A helical binder against ribonuclease VapC

An arginine stood out at this site on VapC, a bacterial ribonuclease, its long charged side chain rising from a helical surface rich in alanine and leucine. The starting design was a minibinder of 87 residues. Every structure and binding outcome here was computed, and none was measured.

Target sequence: MRRVFLDTNVLLCAALQPDPRSDAARALLARGGVISVQVLNEFTAVARRKLRRPWPEVGRALAAIRTLCPAPQPLTLAVHDAALGLAETLGYTIDDALILASALEAGCDTLLSQDLQDGQMIEGRLTIRNPFAAP

Starting binder: GIEEILEEVRSEAEELIRQYEEAIERDDLERAGEVAEKAAKLIKKLEKVLARLRANPKYGKFIFPVLMYLPHLRDIVAEYRRRAAEQ

Structure prediction before any mutation:
Amino acid sequence: MRRVFLDTNVLLCAALQPDPRSDAARALLARGGVISVQVLNEFTAVARRKLRRPWPEVGRALAAIRTLCPAPQPLTLAVHDAALGLAETLGYTIDDALILASALEAGCDTLLSQDLQDGQMIEGRLTIRNPFAAP
Amino acid sequence: GIEEILEEVRSEAEELIRQYEEAIERDDLERAGEVAEKAAKLIKKLEKVLARLRANPKYGKFIFPVLMYLPHLRDIVAEYRRRAAEQ
């Protein structure tokens, strides 16, 4: 079975942004996928700082996300060390590198992200896809 | 159809949330209990709606919004029961 990792921006589109792509993002989220604690932390930070959503709304969104994507990948020292290597080698921010490292650690073959480079392959085994890109 | 049912449950959930907040603000425990009873019934209806949504992949986009209302309604019922037990 293919394992698909969901980046923070897909979750934000599904949960908190009035966006033409929200229906598609919600359909993707309803199918489930792998997320990490880093994704949950970034979701929370963006929801609070950029989207200015009240804590009760953020809490409900996080609970719904975790219902659909159970058992988030933990942030471990091994994931952190792998992320430092990805950031140095490929030029990602540490936050993006932590997401990539978590997806690799979880054995995902696909990372769904709106913001990362569509089509890029990481370590020959993780492909980044923009789920909203035109065919 | 399902979209009409979803709009009805959304509207009812939002009204009950507002009514409960108003009742608590006024310290009106009798009214809070009436709202909590209606919330408990709506929870059962939403659980049936959710099962229906999960049975048909074309309805996947409706699942997340329903999941956001359930915790709020459950919190209302639980909070009311705690307050009633303190009497």
């Amino acid at each position: 079975m293919r394992r698909v990792f969901l980046d923070t921006n897909v979750l934000l589109c599904a949960a908190l942004q009035p966006d033409p792509r929200s229906d598609a993002a919600r359909a993707l989220l309803a199918r489930g996928g792998v997320i990490s604690v880093q994704v949950l932390n970034e979701f929370t930070a963006v929801a609070r700082r950029k989207l200015r959503r009240p804590w009760p709304e953020v809490g409900r969104a996080l609970a719904a996300i975790r219902t659909l994507c159970p058992a988030p990948q933990p942030l471990t020292l091994a994931v952190h060390d792998a992320a430092l290597g990805l950031a140095e080698t490929l030029g990602y921010t540490i936050d993006d590198a932590l997401i990539l490292a978590s997806a690799l650690e979880a054995g995902c073959d696909t990372l769904l992200s709106q913001d990362l480079q569509d089509g890029q392959m990481i370590e020959g085994r993780l492909t980044i896809r923009n789920p909203f890109a035109a065919p | 159809g399902i979209e009409e049912i979803l709009e009805e449950v959304r509207s009812e959930a939002e009204e009950l949330i507002r009514q409960y907040e108003e009742a608590i603000e006024r310290d009106d425990l009798e009214r809070a209990g009436e709202v909590a009873e209606k919330a408990a019934k709506l929870i059962k209806k939403l659980e049936k709606v959710l099962a229906r949504l999960r049975a048909n992949p074309k309805y996947g986009k409706f699942i997340f919004p329903v999941l956001m209302y359930l915790p709020h309604l459950r919190d209302i019922v639980a909070e009311y029961r705690r307050r009633a037990a303190e009497q």

The starting binder met the target with its third helix. Its Phe64 lay among target Ala15, Leu29, Ala61, Ala64 and Ile65, and its Leu67 against target Ala64, Thr67 and Leu68. Binder Met68 and His72 reached the target's arginine, Arg60, while binder Lys61, Ile63 and Pro65 met target Asp23, Ala30 and Arg26, respectively. Each round began from the running best, initially this design.

In round 1, F64N left a much weaker predicted binder. The binder's phenyl ring had covered a nonpolar patch around target Ala15, Leu29 and Ile65, and with asparagine there the complex could not be modelled reliably. A small polar amide probably filled too little of that space and found no good hydrogen-bond partners. The change was dropped.

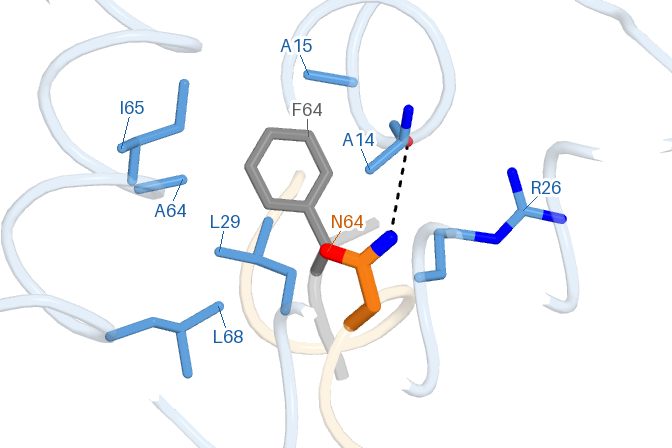
F64N near target Ala15, Leu29, Ala64 and Ile65, with the old side chain in gray, the new one in orange and target residues in blue. Here and below, any dashes link polar atoms that lie close in one sampled model; the discussion ignores those that don't recur across predictions.

In round 2, the binder bearing K61H, L67S and M68L was predicted to engage the target far less tightly than the running best. Binder Lys61 had formed a salt bridge with target Asp23, Leu67 had rested against target Leu68, and Met68 against target Arg60 and Ala61. No trustworthy placement emerged for the variant. Losing a charge pair and nonpolar bulk together could explain this, but the changes could not be judged separately, and none was kept.

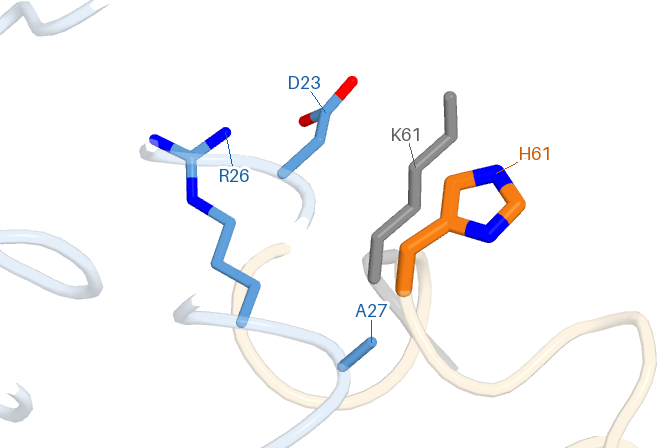
K61H beside target Asp23, Arg26 and Ala27.

Round 3 made G60S, I63Y and H72D, and predicted recognition of the target deteriorated. Binder Gly60 had only grazed target Arg26, Ala27 and Ala30, Ile63 had leaned on target Ala30, and His72 had hydrogen-bonded to target Arg60. The variant's position on the target was uncertain. Larger side chains at binder positions 60 and 63 may have crowded a close approach, though the shortened side chain at 72 could also have mattered. The starting design remained the running best.

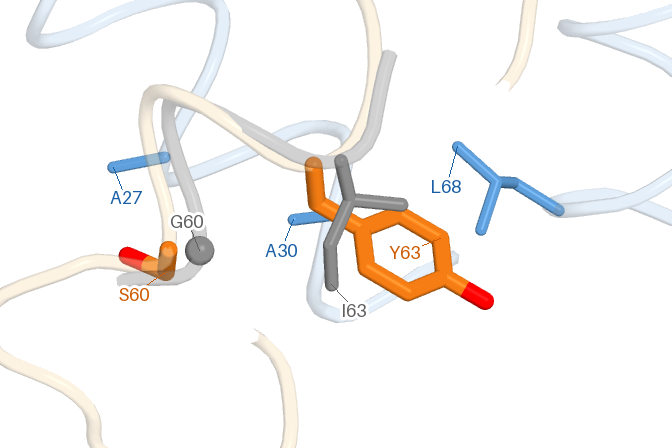
I63Y and G60S with target Ala27, Ala30 and Leu68.

In round 4, K48R, L70I and V77I left a much stronger predicted binder. None of these positions, in the binder's second and third helices, touched the target consistently before or after, yet the interface shifted. Binder Asp75 came against target Arg60, with which it formed a salt bridge, while His72 lost its hydrogen bond to that arginine. Binder Met68 gained target Ala64, and Phe64 traded target Ala61 for Leu68. The changes may have adjusted how the binder's helices sat together, though no single one could be credited. All three were carried forward in the new running best.

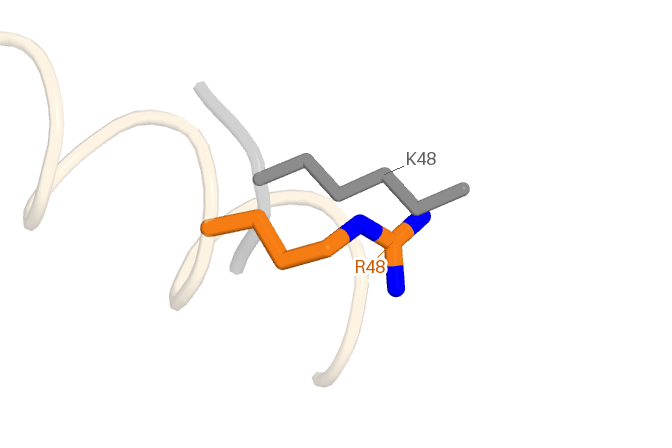
K48R, with no target residue near enough to be drawn.

In round 5, the binder bearing L67V and D75I was expected to hold the target far less tightly than the running best. The shorter valine still met target Ala64 and Thr67 but no longer reached Leu68, and isoleucine at binder position 75 gave up the salt bridge with target Arg60. Binder Pro71 gained contact with target Ala63, and His72 recovered its hydrogen bond to Arg60, which evidently did not compensate. Either loss could have been responsible, and both changes were discarded.

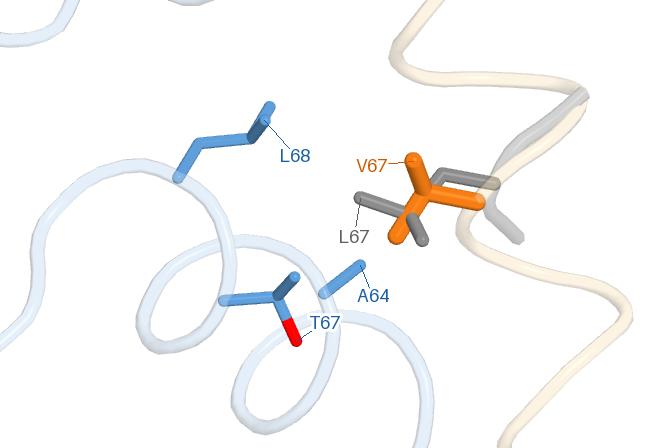
L67V against target Ala64, Thr67 and Leu68.

With L67M in round 6, modelled recognition worsened. Methionine touched the same target residues as leucine had, Ala64, Thr67 and Leu68, although neighbouring binder Met68 slipped off target Ala64. A flexible, unbranched chain perhaps fitted this surface less snugly than leucine's forked end. Leucine stayed.

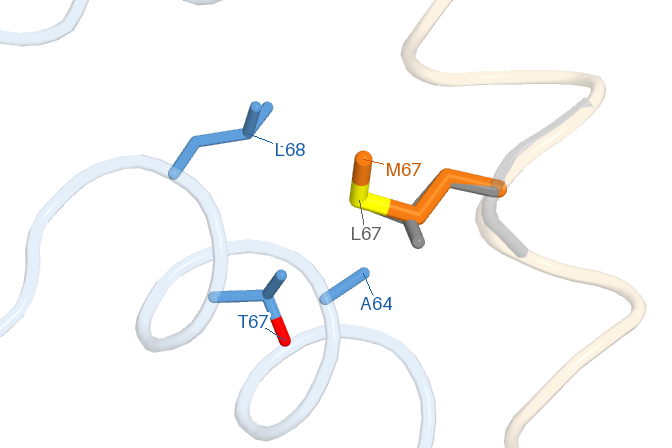
L67M against target Ala64, Thr67 and Leu68.

In round 7, R52K left an about equally good binder in the prediction. Neither arginine nor lysine at this position in the binder's second helix made lasting contact with the target, and the positive charge was conserved, so there was little reason for a difference. The running best was unchanged.

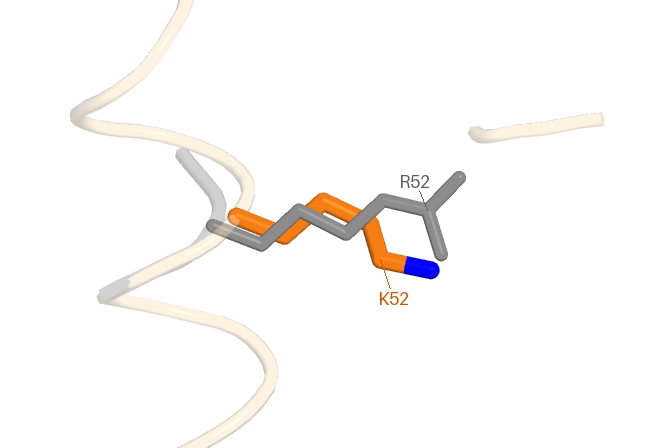
R52K, with no target residue within drawing distance.

In round 8, the binder bearing F64Y was predicted to engage the target about as tightly as the running best. Tyrosine kept the ring's contacts with target Ala15, Leu29, Ala64 and Leu68, losing that with Ile65. Set beside the asparagine result, this suggested that the patch needed a large ring and could tolerate an added hydroxyl. Phenylalanine was retained.

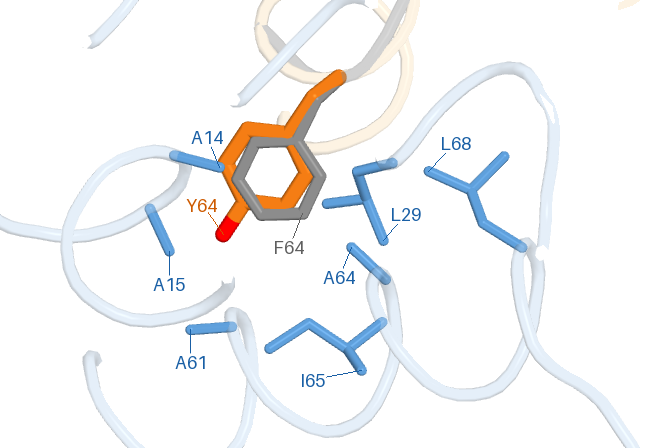
F64Y among target Ala15, Leu29, Ala64, Ile65 and Leu68.

When L67F was made in round 9, predicted recognition deteriorated sharply. Binder Leu67 had fitted against target Ala64, Thr67 and Leu68, whereas the phenylalanine variant had no dependable bound arrangement. The rigid ring was probably too bulky where the two helices met, and being hydrophobic was not enough. It was not adopted.

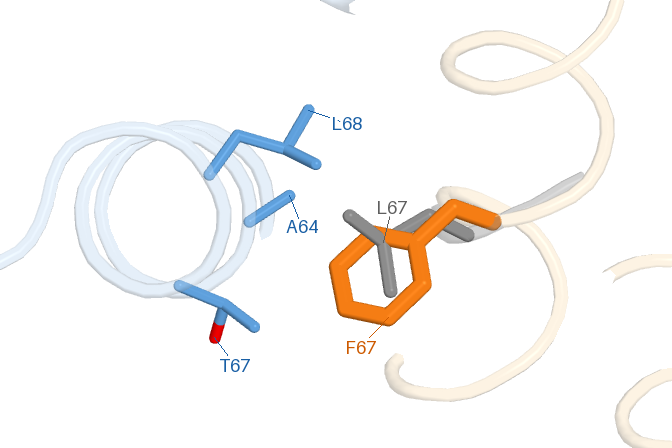
L67F beside target Ala64, Thr67 and Leu68.

In round 10, R54Q with F64Y left a binder of about the same predicted strength. Binder Arg54 had only brushed target Leu68, and glutamine made no consistent contact. Tyrosine again lay against target Ala15, Leu29 and Ala64, this time without Ile65 or Leu68, while binder Ile63 picked up Leu68. The ring seemed able to settle in more than one way, and Arg54 appeared dispensable. Neither change was carried forward.

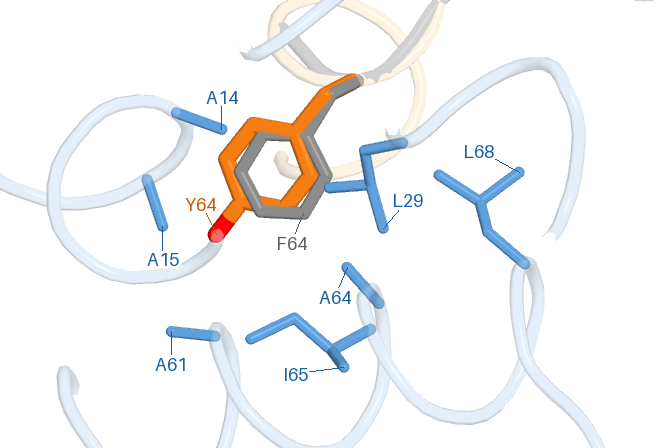
F64Y with target Ala15, Leu29, Ala64, Ile65 and Leu68 around it.

In round 11, the binder bearing I63Y, F64E and H72E was computed to engage the target far less tightly than the running best. The original side chains had touched target Ala30, the patch around Leu29, and Arg60, respectively, and the variant could not be placed with confidence. Putting a carboxylate on a nonpolar patch was a likely cause, consistent with F64N, but the other changes may have contributed. All were dropped.

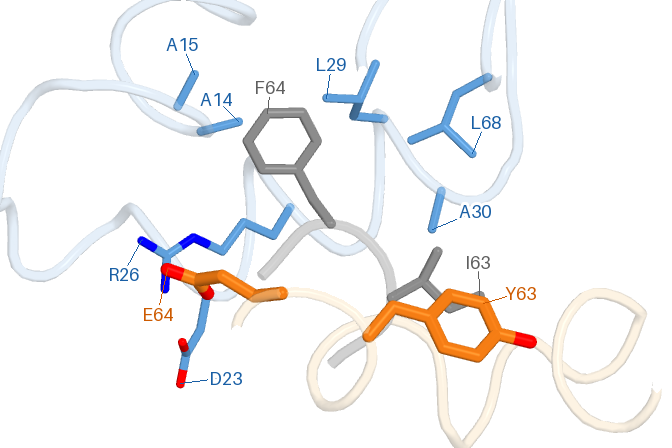
F64E and I63Y, laid onto the earlier design's pose, near target Ala15, Arg26, Leu29, Ala30 and Leu68.

Once I63V and R74K were made in round 12, predicted recognition improved. Valine kept isoleucine's contact with target Ala30 and added target Leu68, which binder Phe64 relinquished. Binder position 74 had no regular target contact with either side chain. A smaller branched residue at 63 may have let the helix settle closer, although its effect was not separated from that of R74K. The pair entered the new running best.

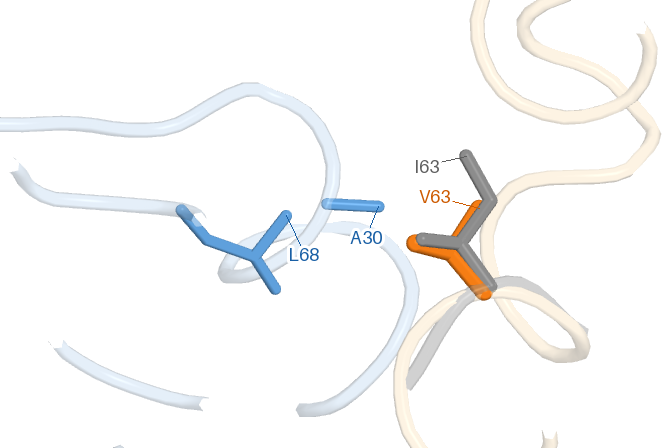
I63V with target Ala30 and Leu68.

In round 13, K61R and L67I left a much weaker predicted binder. Arginine preserved the salt bridge with target Asp23, and isoleucine still touched target Ala64, Thr67 and Leu68, while binder Asp75 lost its packing against target Arg60. The contacts explained little of so large a drop. Isoleucine branches next to the backbone, as valine does, and may have fitted poorly, but K61R was not tested alone. Neither was kept.

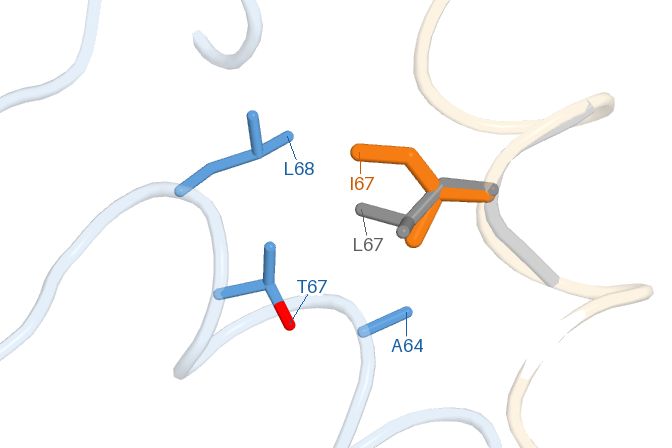
L67I against target Ala64, Thr67 and Leu68.

In round 14, the binder bearing P71E was predicted to engage the target more tightly than the running best. Glutamate lay against target Arg60 and Ala63, as proline had, and binder Met68 lost contact with target Ala64. Negative charge near the arginine may have helped, although no salt bridge from Glu71 was seen. Replacing proline also restored a backbone amide hydrogen, which could have steadied the binder's helix. This variant became the running best.

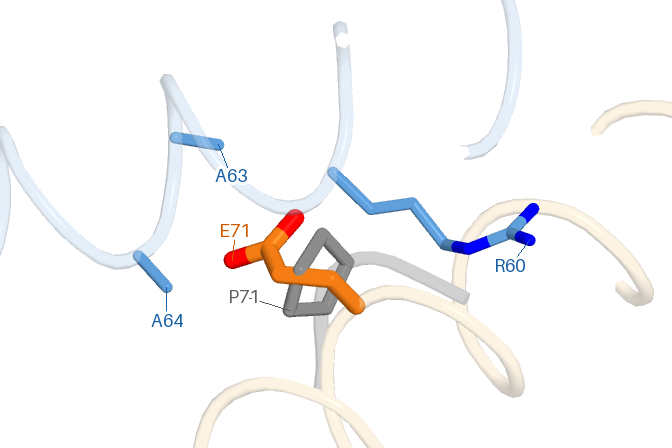
P71E beside target Arg60, Ala63 and Ala64.

With K61I, L67K and E71D in round 15, expected recognition fell steeply. The changes removed the binder's charge partner for target Asp23, replaced the leucine facing target Leu68 with a charged residue, and shortened the acid beside target Arg60. The resulting complex was too uncertain to read for contacts. Any of the three might have done harm, and none was retained.

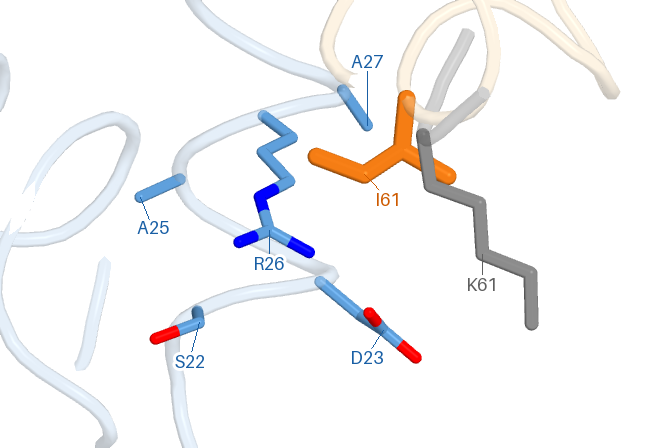
K61I, laid onto the earlier design's pose, near target Asp23, Arg26 and Ala27.

In round 16, K61E, P65A and E71D left a far weaker binder in the model. Binder Glu61 sat close to target Asp23, replacing a salt bridge with like charges. Binder Ala65 lost proline's contact with target Arg26, Asp71 kept target Arg60 but not Ala63, and Phe64 came away from target Ile65. Repulsion was a plausible cause, though it could not be separated from these losses. The running best stood.

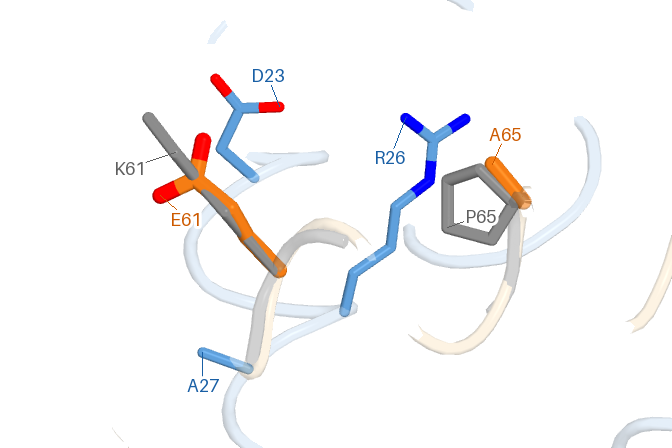
K61E and P65A with target Asp23, Arg26 and Ala27.

In round 17, the binder bearing E7D, E21R and R48K was predicted to bind about as tightly as the running best. These positions in the binder's first and second helices had no persistent target contact before or after. Restoring Lys48 at no apparent cost hinted that Arg48 had not been essential to the gain in round 4, though the accompanying changes left room for doubt. The set was not adopted.

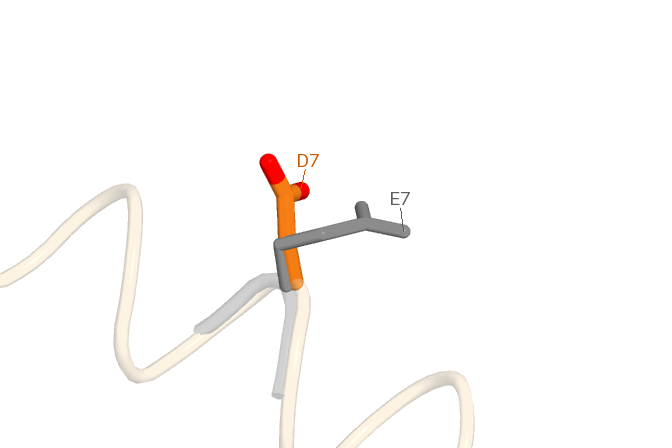
E7D, with no target residue close enough to appear.

The best design overall came from round 14 and carried K48R, I63V, L70I, P71E, R74K and V77I. It was predicted to bind much more strongly than the starting design, with a confidently modelled interface.

Final binder: GIEEILEEVRSEAEELIRQYEEAIERDDLERAGEVAEKAAKLIKKLERVLARLRANPKYGKFVFPVLMYIEHLKDIIAEYRRRAAEQ

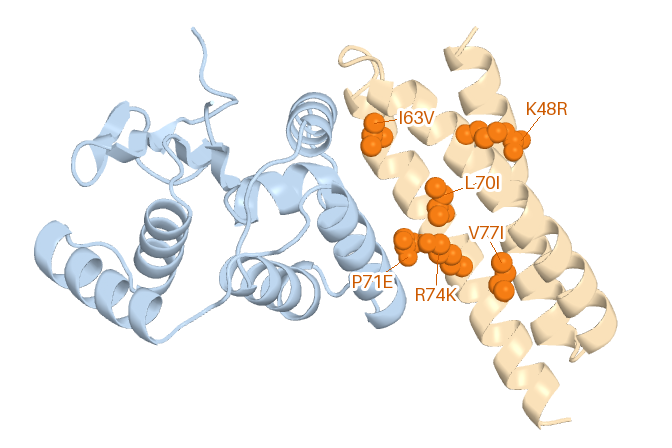
The whole final complex, with the target in pale blue, the binder in pale orange and side chains that differ from the start as orange spheres.

The predictions favored a binder helix with a nonpolar centre and complementary charges on either side. Binder position 64 needed a large ring, phenylalanine or tyrosine, over target Ala15, Leu29 and Ala64. Position 67 did best with leucine against target Ala64, Thr67 and Leu68, and every variant that replaced it fared worse, although only methionine and phenylalanine were tried alone. Valine at binder position 63 suited target Ala30 and Leu68 in the best design, which also retained Pro65 against target Arg26 and Met68 against target Arg60 and Ala61.

At the edges, the models favored binder Lys61 opposite target Asp23, and Glu71, His72 and Asp75 around target Arg60, with Asp75 supplying the salt bridge. Of these, only Glu71 was supported by a single change. Changes away from the interface, including L70I and V77I, accompanied a large predicted gain and were worth keeping. The predictions argued against small polar or charged residues in the nonpolar centre, a ring at binder position 67 and, less conclusively, tyrosine at 63, an acid facing target Asp23 or the loss of the acid paired with target Arg60.